Side-chain swaps in a minibinder against a DUF5675 domain-containing protein

Target sequence: MELNLTRVYKCGGTNGTLTLNGHFICFTIELPWQENQRNISCIPEGKYQLRSRYSPNFNNHLEILDVYGRTLILIHPANNAIEELRGCIAPVMQLTGIGTGIYSRLALKKLLSIFHQLKENNDKLFLNINSNRYEYLRKIQQTHT

Starting binder sequence: KITVEEAIKIIKNAFGGQHASFLLEKLIKKYKDELSKEEIKELIEKAKPYLEGAEEDYEDIKKEFLQ

A model of the two together, with the target as the first chain:
């Protein structure tokens, strides 16, 4: 079972849309792409396993596993990517600008509710991160044969 | 300093078309004082195949840097 994160890369940050089977869950904010460099870059595109995690600072949240060259990449609350993130992903209910958003704790609560429901019927849950407008156009072309 | 060939190698390895458009813009801005206008034009032209699906971004880049 797979959540889908579609990104748009900008110099000030990376905004995204998180969906399940085409249904909107929330938006995301991340750091700009800086060649996967620790502390300053968002993580590479790809398919990652998700796991539940708890910490006193973030309460219940999610960990993104096996990210090349990175450690402790989480999905946790934040409203400003540059100020608050060091490679993690923050869900937000509303984007306010490049790398900024609001109602992040509400977005995480919604995401966690969906994640736990999926976990009841799935052994492993995944996040697919992409930015490919080409995939959207290919779908359109396939329906117009 | 970067050559057009080295810049294209970086862009070729992008995750997809919009990511390639971001990399193209970033490379031009980073090296604008070290690349000639002719080299910038060559870079933009050679990068085009890698920006599939990001044609609007490509046209914006041409408008910004080929004036």

The target is a DUF5675 domain-containing protein, possibly one domain of it, and the binder has 67 residues. All structures and binding effects described here come from computation rather than measurement.

The site combines a target strand carrying Val8, Tyr9 and Lys10 with loops carrying Cys11, Trp33, Gln34, Glu35, Pro44 and Glu45. The binder meets it with Phe15 from a loop and Gln18, His19, Phe22 and Lys26 from helix 2, while Asp57 in helix 4 pairs with target Arg133. Each design is compared with its parent, the best design so far, which is initially the starting binder.

1. Leucine in place of His19 is computed to be strongly unfavorable. In the parent, this histidine packs against target Tyr9 and Trp33 and hydrogen-bonds to the latter. Leucine offers neither a flat ring nor a polar group, which may explain why the binder has no reliable placement.

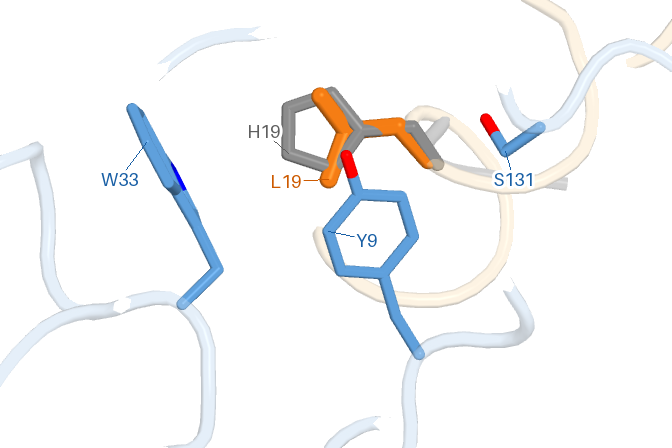
Leucine (orange) in place of His19 (gray), overlaid on the parent's pose, with target Tyr9, Trp33 and Ser131 (blue). These views use one predicted model apiece and draw its polar contacts as dashes; a bond that most other predictions lack is treated as absent in the text.

2. Isoleucine in place of Gln18, asparagine in place of Leu23 and arginine in place of Gly53 are together expected to reduce affinity greatly. Gln18 lies against target Val8 and Tyr9 and hydrogen-bonds to the Tyr9 backbone, whereas Leu23 in helix 2 and Gly53 in a loop only graze the target. Losing Gln18 is a plausible cause, but the new pose is uncertain and the swaps cannot be separated.

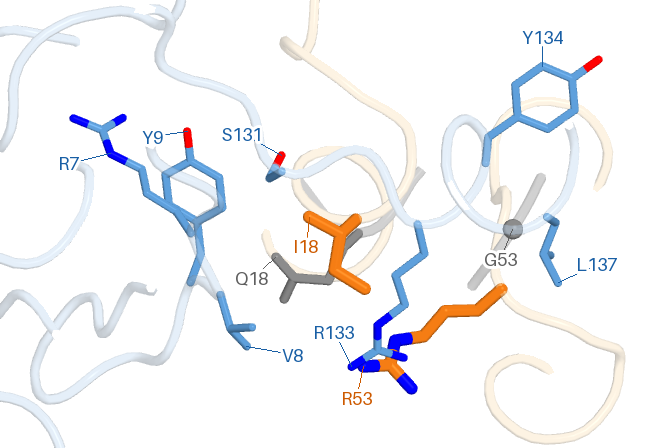
Isoleucine in place of Gln18 and arginine in place of Gly53, overlaid on the parent's pose near target Val8, Tyr9 and Arg133.

3. With asparagine in place of Phe15, a large reduction in affinity is expected. The parent's ring rests against target Trp33, Pro44 and Glu45. A small polar amide probably cannot cover that surface, and no convincing bound arrangement emerges.

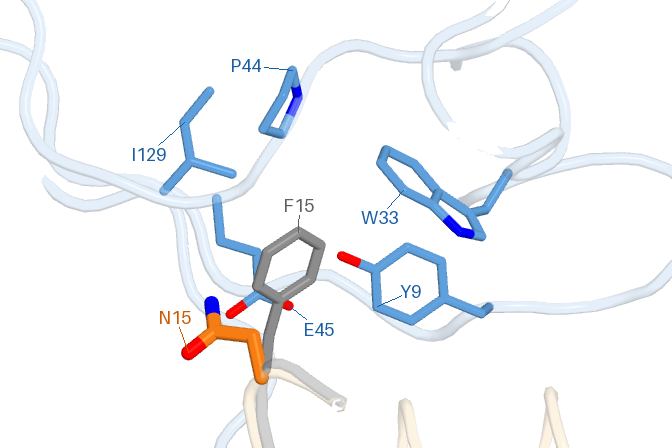
Asparagine in place of Phe15, overlaid on the parent's pose near target Trp33, Pro44 and Glu45.

4. Lysine in place of Phe22 is computed to be highly unfavorable. Phenylalanine spans target Tyr9, Lys10, Cys11 and Trp33, linking the strand and loop parts of the site. A flexible, charged chain seems a poor substitute for that broad nonpolar face, and the binder's position becomes uncertain.

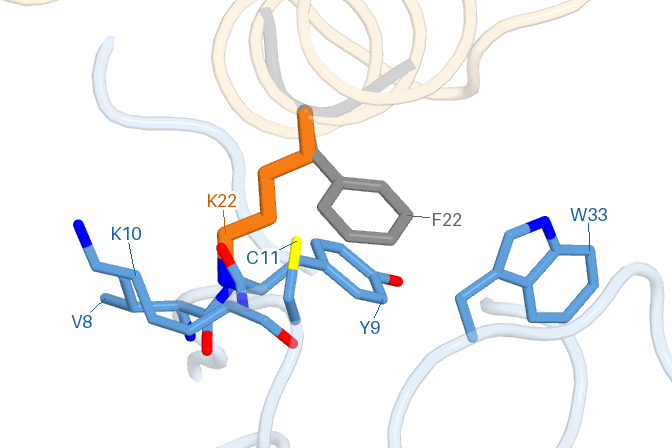
Lysine in place of Phe22, overlaid on the parent's pose near target Tyr9, Lys10, Cys11 and Trp33.

5. Glutamine in place of Leu23 is expected to leave affinity about the same. Leucine only brushes target Trp33 and Glu35, whereas glutamine hydrogen-bonds to Glu35. Binder Lys26 meanwhile loses its hydrogen bond to target Gln34, so gain and loss may cancel. The parent is retained.

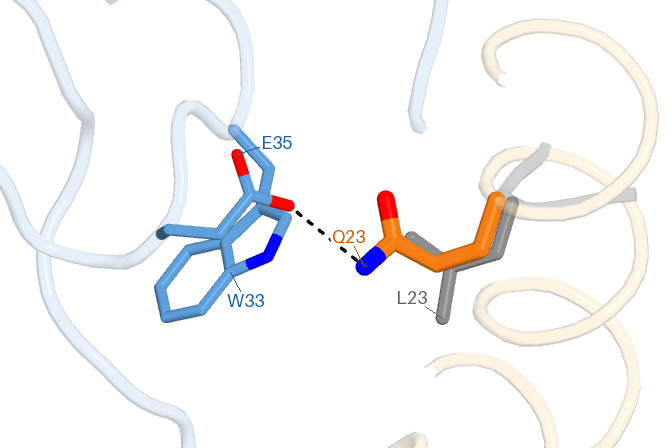
Glutamine in place of Leu23, with target Trp33 and Glu35.

6. Methionine in place of His19 is expected to reduce affinity sharply. No dependable pose remains to replace histidine's contacts with target Tyr9 and Trp33. Methionine is more adaptable than leucine yet fares similarly, suggesting that nonpolar bulk cannot stand in for a hydrogen-bonding ring.

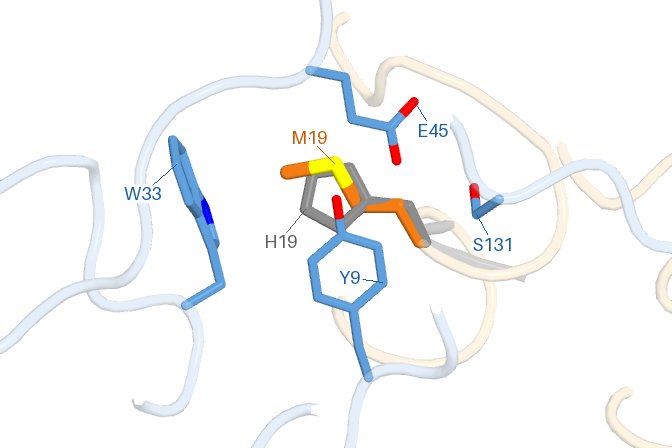
Methionine in place of His19, with target Tyr9, Trp33, Glu45 and Ser131.

7. Serine in place of Lys26 is computed to be unfavorable. Lysine hydrogen-bonds to the target's Trp33 backbone and to Gln34, and forms a salt bridge with Glu35. Serine is uncharged and probably too short to reach this loop, and the resulting pose is uncertain.

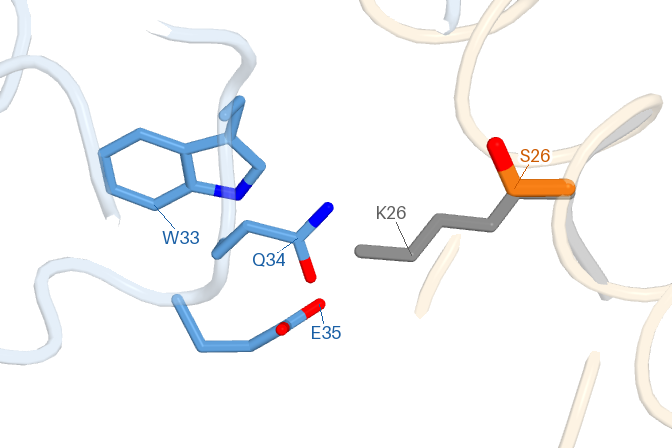
Serine in place of Lys26, with target Trp33, Gln34 and Glu35.

8. For valine in place of Phe22, the computed effect is strongly unfavorable. The binder has no well-defined placement, plausibly because valine cannot stretch from target Tyr9 to Trp33 as the ring does. Together with the lysine result, this points to a need for aromatic size and shape.

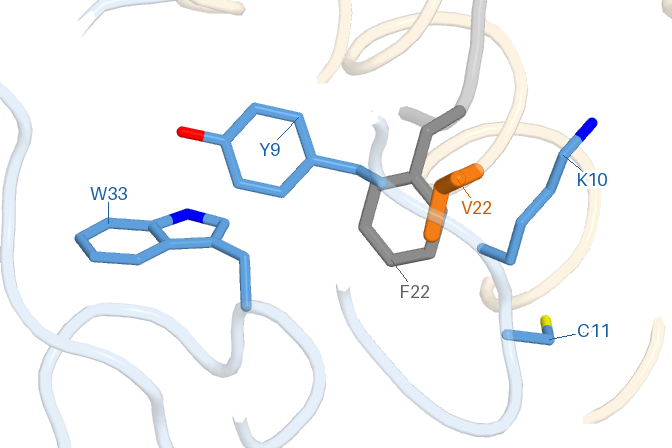
Valine in place of Phe22, with target Tyr9, Lys10, Cys11 and Trp33.

9. Threonine in place of Gln18 is expected to reduce affinity greatly. Although polar, threonine may be too short to reach the target's Tyr9 backbone, and its branching near the main chain suits helices poorly. The modelled complex is too uncertain to distinguish these explanations.

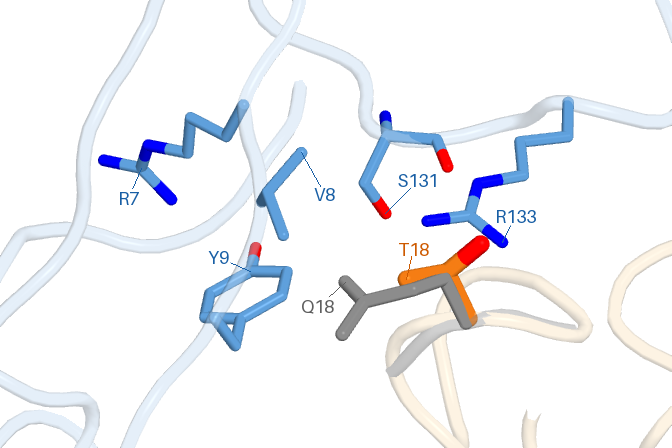
Threonine in place of Gln18, overlaid on the parent's pose near target Val8 and Tyr9.

10. Serine in place of Phe15, arginine in place of Gln18 and valine in place of Leu23 are jointly computed to be very unfavorable. No trustworthy pose results. Removing the ring that covers target Trp33, Pro44 and Glu45 echoes design 3, although the other swaps may contribute.

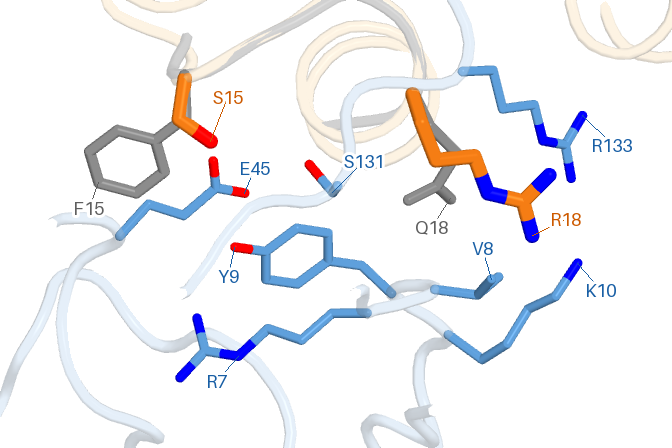
Arginine in place of Gln18 and serine in place of Phe15, overlaid on the parent's pose near target Val8, Tyr9 and Glu45.

11. Arginine in place of Gln18, on its own, is computed to be roughly neutral. It trades glutamine's contacts with target Val8 and Tyr9 for packing against Ser131, and binder Asp57 loses its salt bridge to target Arg133. The bond to the Tyr9 backbone thus appears dispensable when a long side chain finds another contact. The parent stays unchanged.

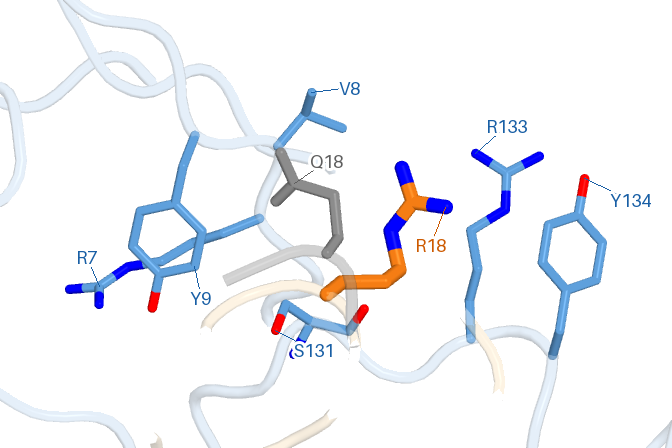
Arginine in place of Gln18, with target Val8, Tyr9, Ser131 and Arg133.

12. Alanine in place of Gly17, glutamate in place of Gln18 and asparagine in place of Asp57 are expected to reduce affinity severely. Gly17 in helix 2 has no persistent target contact. The other swaps remove the amide beside the target's Tyr9 backbone and the charge paired with Arg133. With three changes and no reliable pose, the cause remains unresolved.

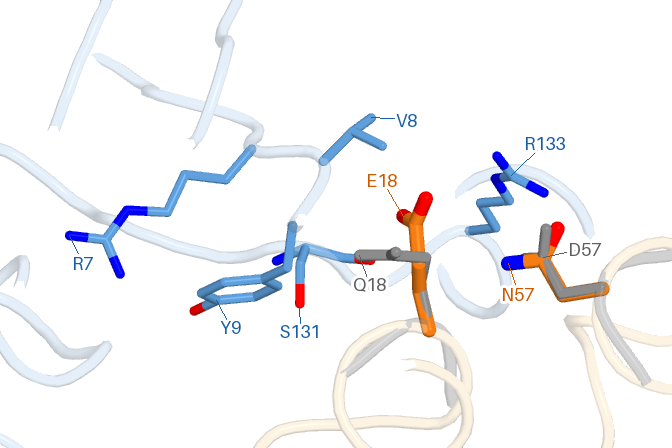
Glutamate in place of Gln18 and asparagine in place of Asp57, overlaid on the parent's pose near target Tyr9 and Arg133.

13. Leucine in place of Phe15 is computed to be strongly unfavorable. It preserves nonpolar character, yet the binder is no longer placed with confidence. As asparagine also fares badly, the surface formed by target Trp33, Pro44 and Glu45 seems to prefer a large, flat ring.

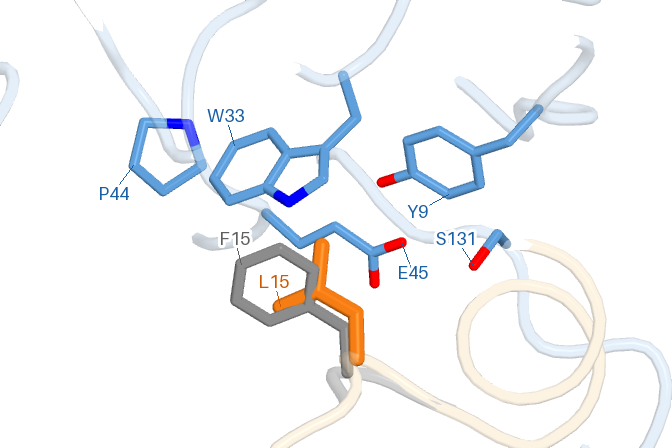
Leucine in place of Phe15, overlaid on the parent's pose near target Trp33, Pro44 and Glu45.

14. Tyrosine in place of Phe15 is expected to enhance affinity. The ring still lies against target Trp33 and Glu45, but contact with Pro44 drops away, as does the salt bridge from binder Asp57 to target Arg133. The hydroxyl gains no hydrogen bond to the target, so the contacts do not explain the improvement. This design becomes the parent.

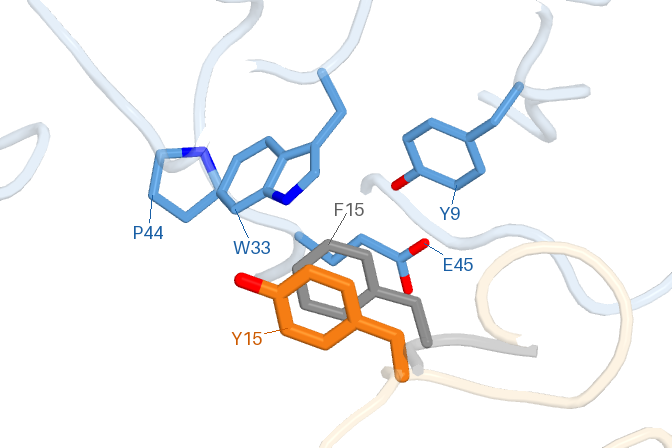
Tyrosine in place of Phe15, with target Tyr9, Trp33, Pro44 and Glu45.

15. With threonine in place of Ala54, aspartate in place of Glu56 and leucine in place of Asp60, affinity is expected to be greatly reduced. None of the original residues, Ala54 in a loop and the others in helix 4, contacts the target steadily, yet the pose becomes unreliable. Contacts offer no explanation, though the binder's own fold may be disturbed.

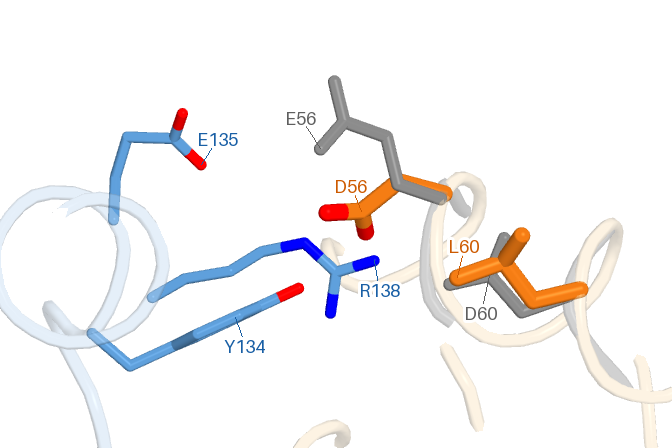
Aspartate in place of Glu56 and leucine in place of Asp60, overlaid on the parent's pose near target Tyr134, Glu135 and Arg138.

16. Serine in place of Gly16, tyrosine in place of Phe22 and glutamine in place of Leu23 are together computed to be favorable. Where the loop glycine has no lasting contact, serine packs against target Ser131 and Asn132 and hydrogen-bonds to Ser131. Binder Tyr22 keeps phenylalanine's packing and adds a hydrogen bond to the target's Trp33 backbone. Gln23 hydrogen-bonds to target Glu35, and binder Tyr15 gains contact with target Pro44. Adding polar contacts around preserved ring packing probably helps, but no single swap can be credited, and glutamine alone is neutral in design 5. All three carry forward with Tyr15 in the new parent.

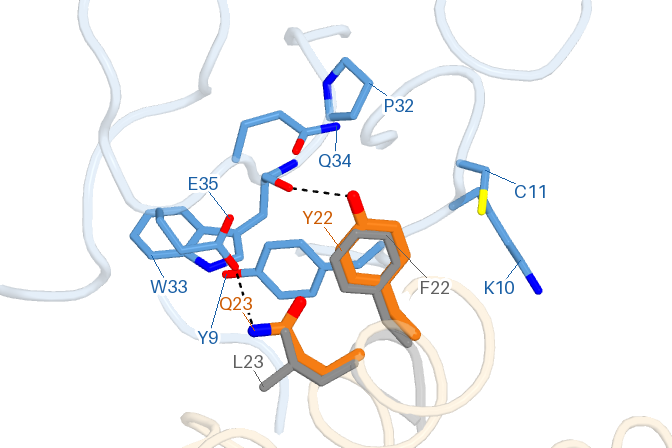
Tyrosine in place of Phe22 and glutamine in place of Leu23, with target Tyr9, Lys10, Cys11, Trp33 and Glu35.

17. Arginine in place of Gln23 is expected to reduce affinity. The hydrogen bond to target Glu35 becomes a salt bridge, but binder Tyr15 loses contact with target Pro44, and binder Lys26 loses its bond to the target's Trp33 backbone. The larger, charged side chain may cost more in overall fit than it gains locally.

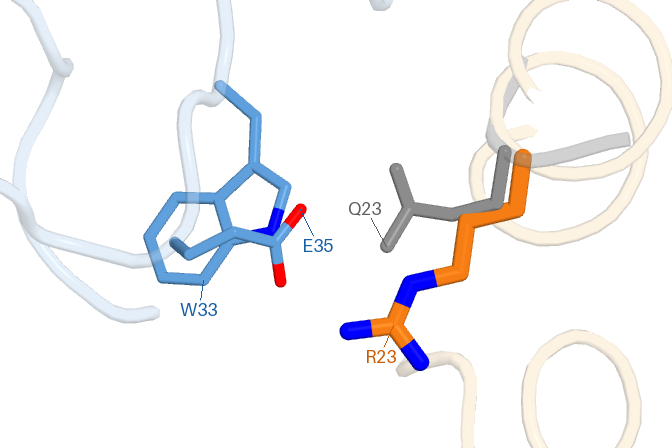
Arginine in place of Gln23, with target Trp33 and Glu35.

18. Lysine in place of His19, glutamate in place of Gln23 and lysine in place of Asp57 are computed to be highly unfavorable. The design removes the ring beside target Tyr9 and Trp33 and may set like charges together at target Glu35, while the parent's Asp57 only skims target Lys10. Any of these swaps could matter, and the pose is too doubtful to apportion the loss.

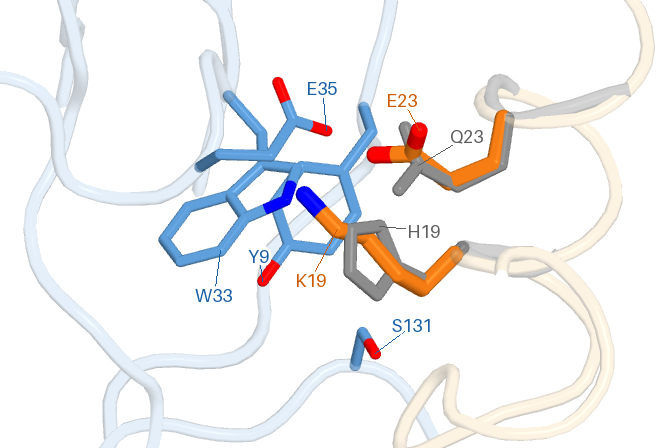
Lysine in place of His19 and glutamate in place of Gln23, overlaid on the parent's pose near target Tyr9, Trp33 and Glu35.

Design 16 is the best overall and is computed to be far more favorable than the starting binder. It differs from the start at Tyr15, Ser16, Tyr22 and Gln23, and its interface is predicted with confidence.

Final binder sequence: KITVEEAIKIIKNAYSGQHASYQLEKLIKKYKDELSKEEIKELIEKAKPYLEGAEEDYEDIKKEFLQ

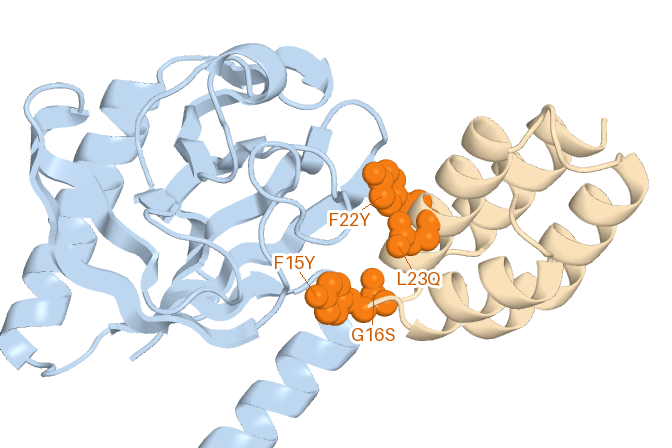
The final complex, with the target in pale blue, the binder in pale orange and the side chains that differ from the start as orange spheres.

Against this target, the predictions favor three binder rings gathered around target Trp33. Position 15 calls for an aromatic residue, with tyrosine preferred to phenylalanine. Position 19 favors histidine, which combines packing with a hydrogen bond, and position 22 suits phenylalanine or tyrosine, reaching across to target Tyr9, Lys10 and Cys11.

Around these rings, the predictions favor polar side chains with suitable reach: glutamine or arginine at 18, and lysine at 26 facing the target loop from Trp33 to Glu35. Binder Ser16 and Gln23 add hydrogen bonds as part of a favorable combination with Tyr22. The predictions weigh against nonaromatic residues at 15 and 22, aliphatic replacements at 19, short side chains at 18 and 26, and arginine at 23. They also counsel caution in and beside helix 4, where combined swaps can be costly even at residues with no steady target contact.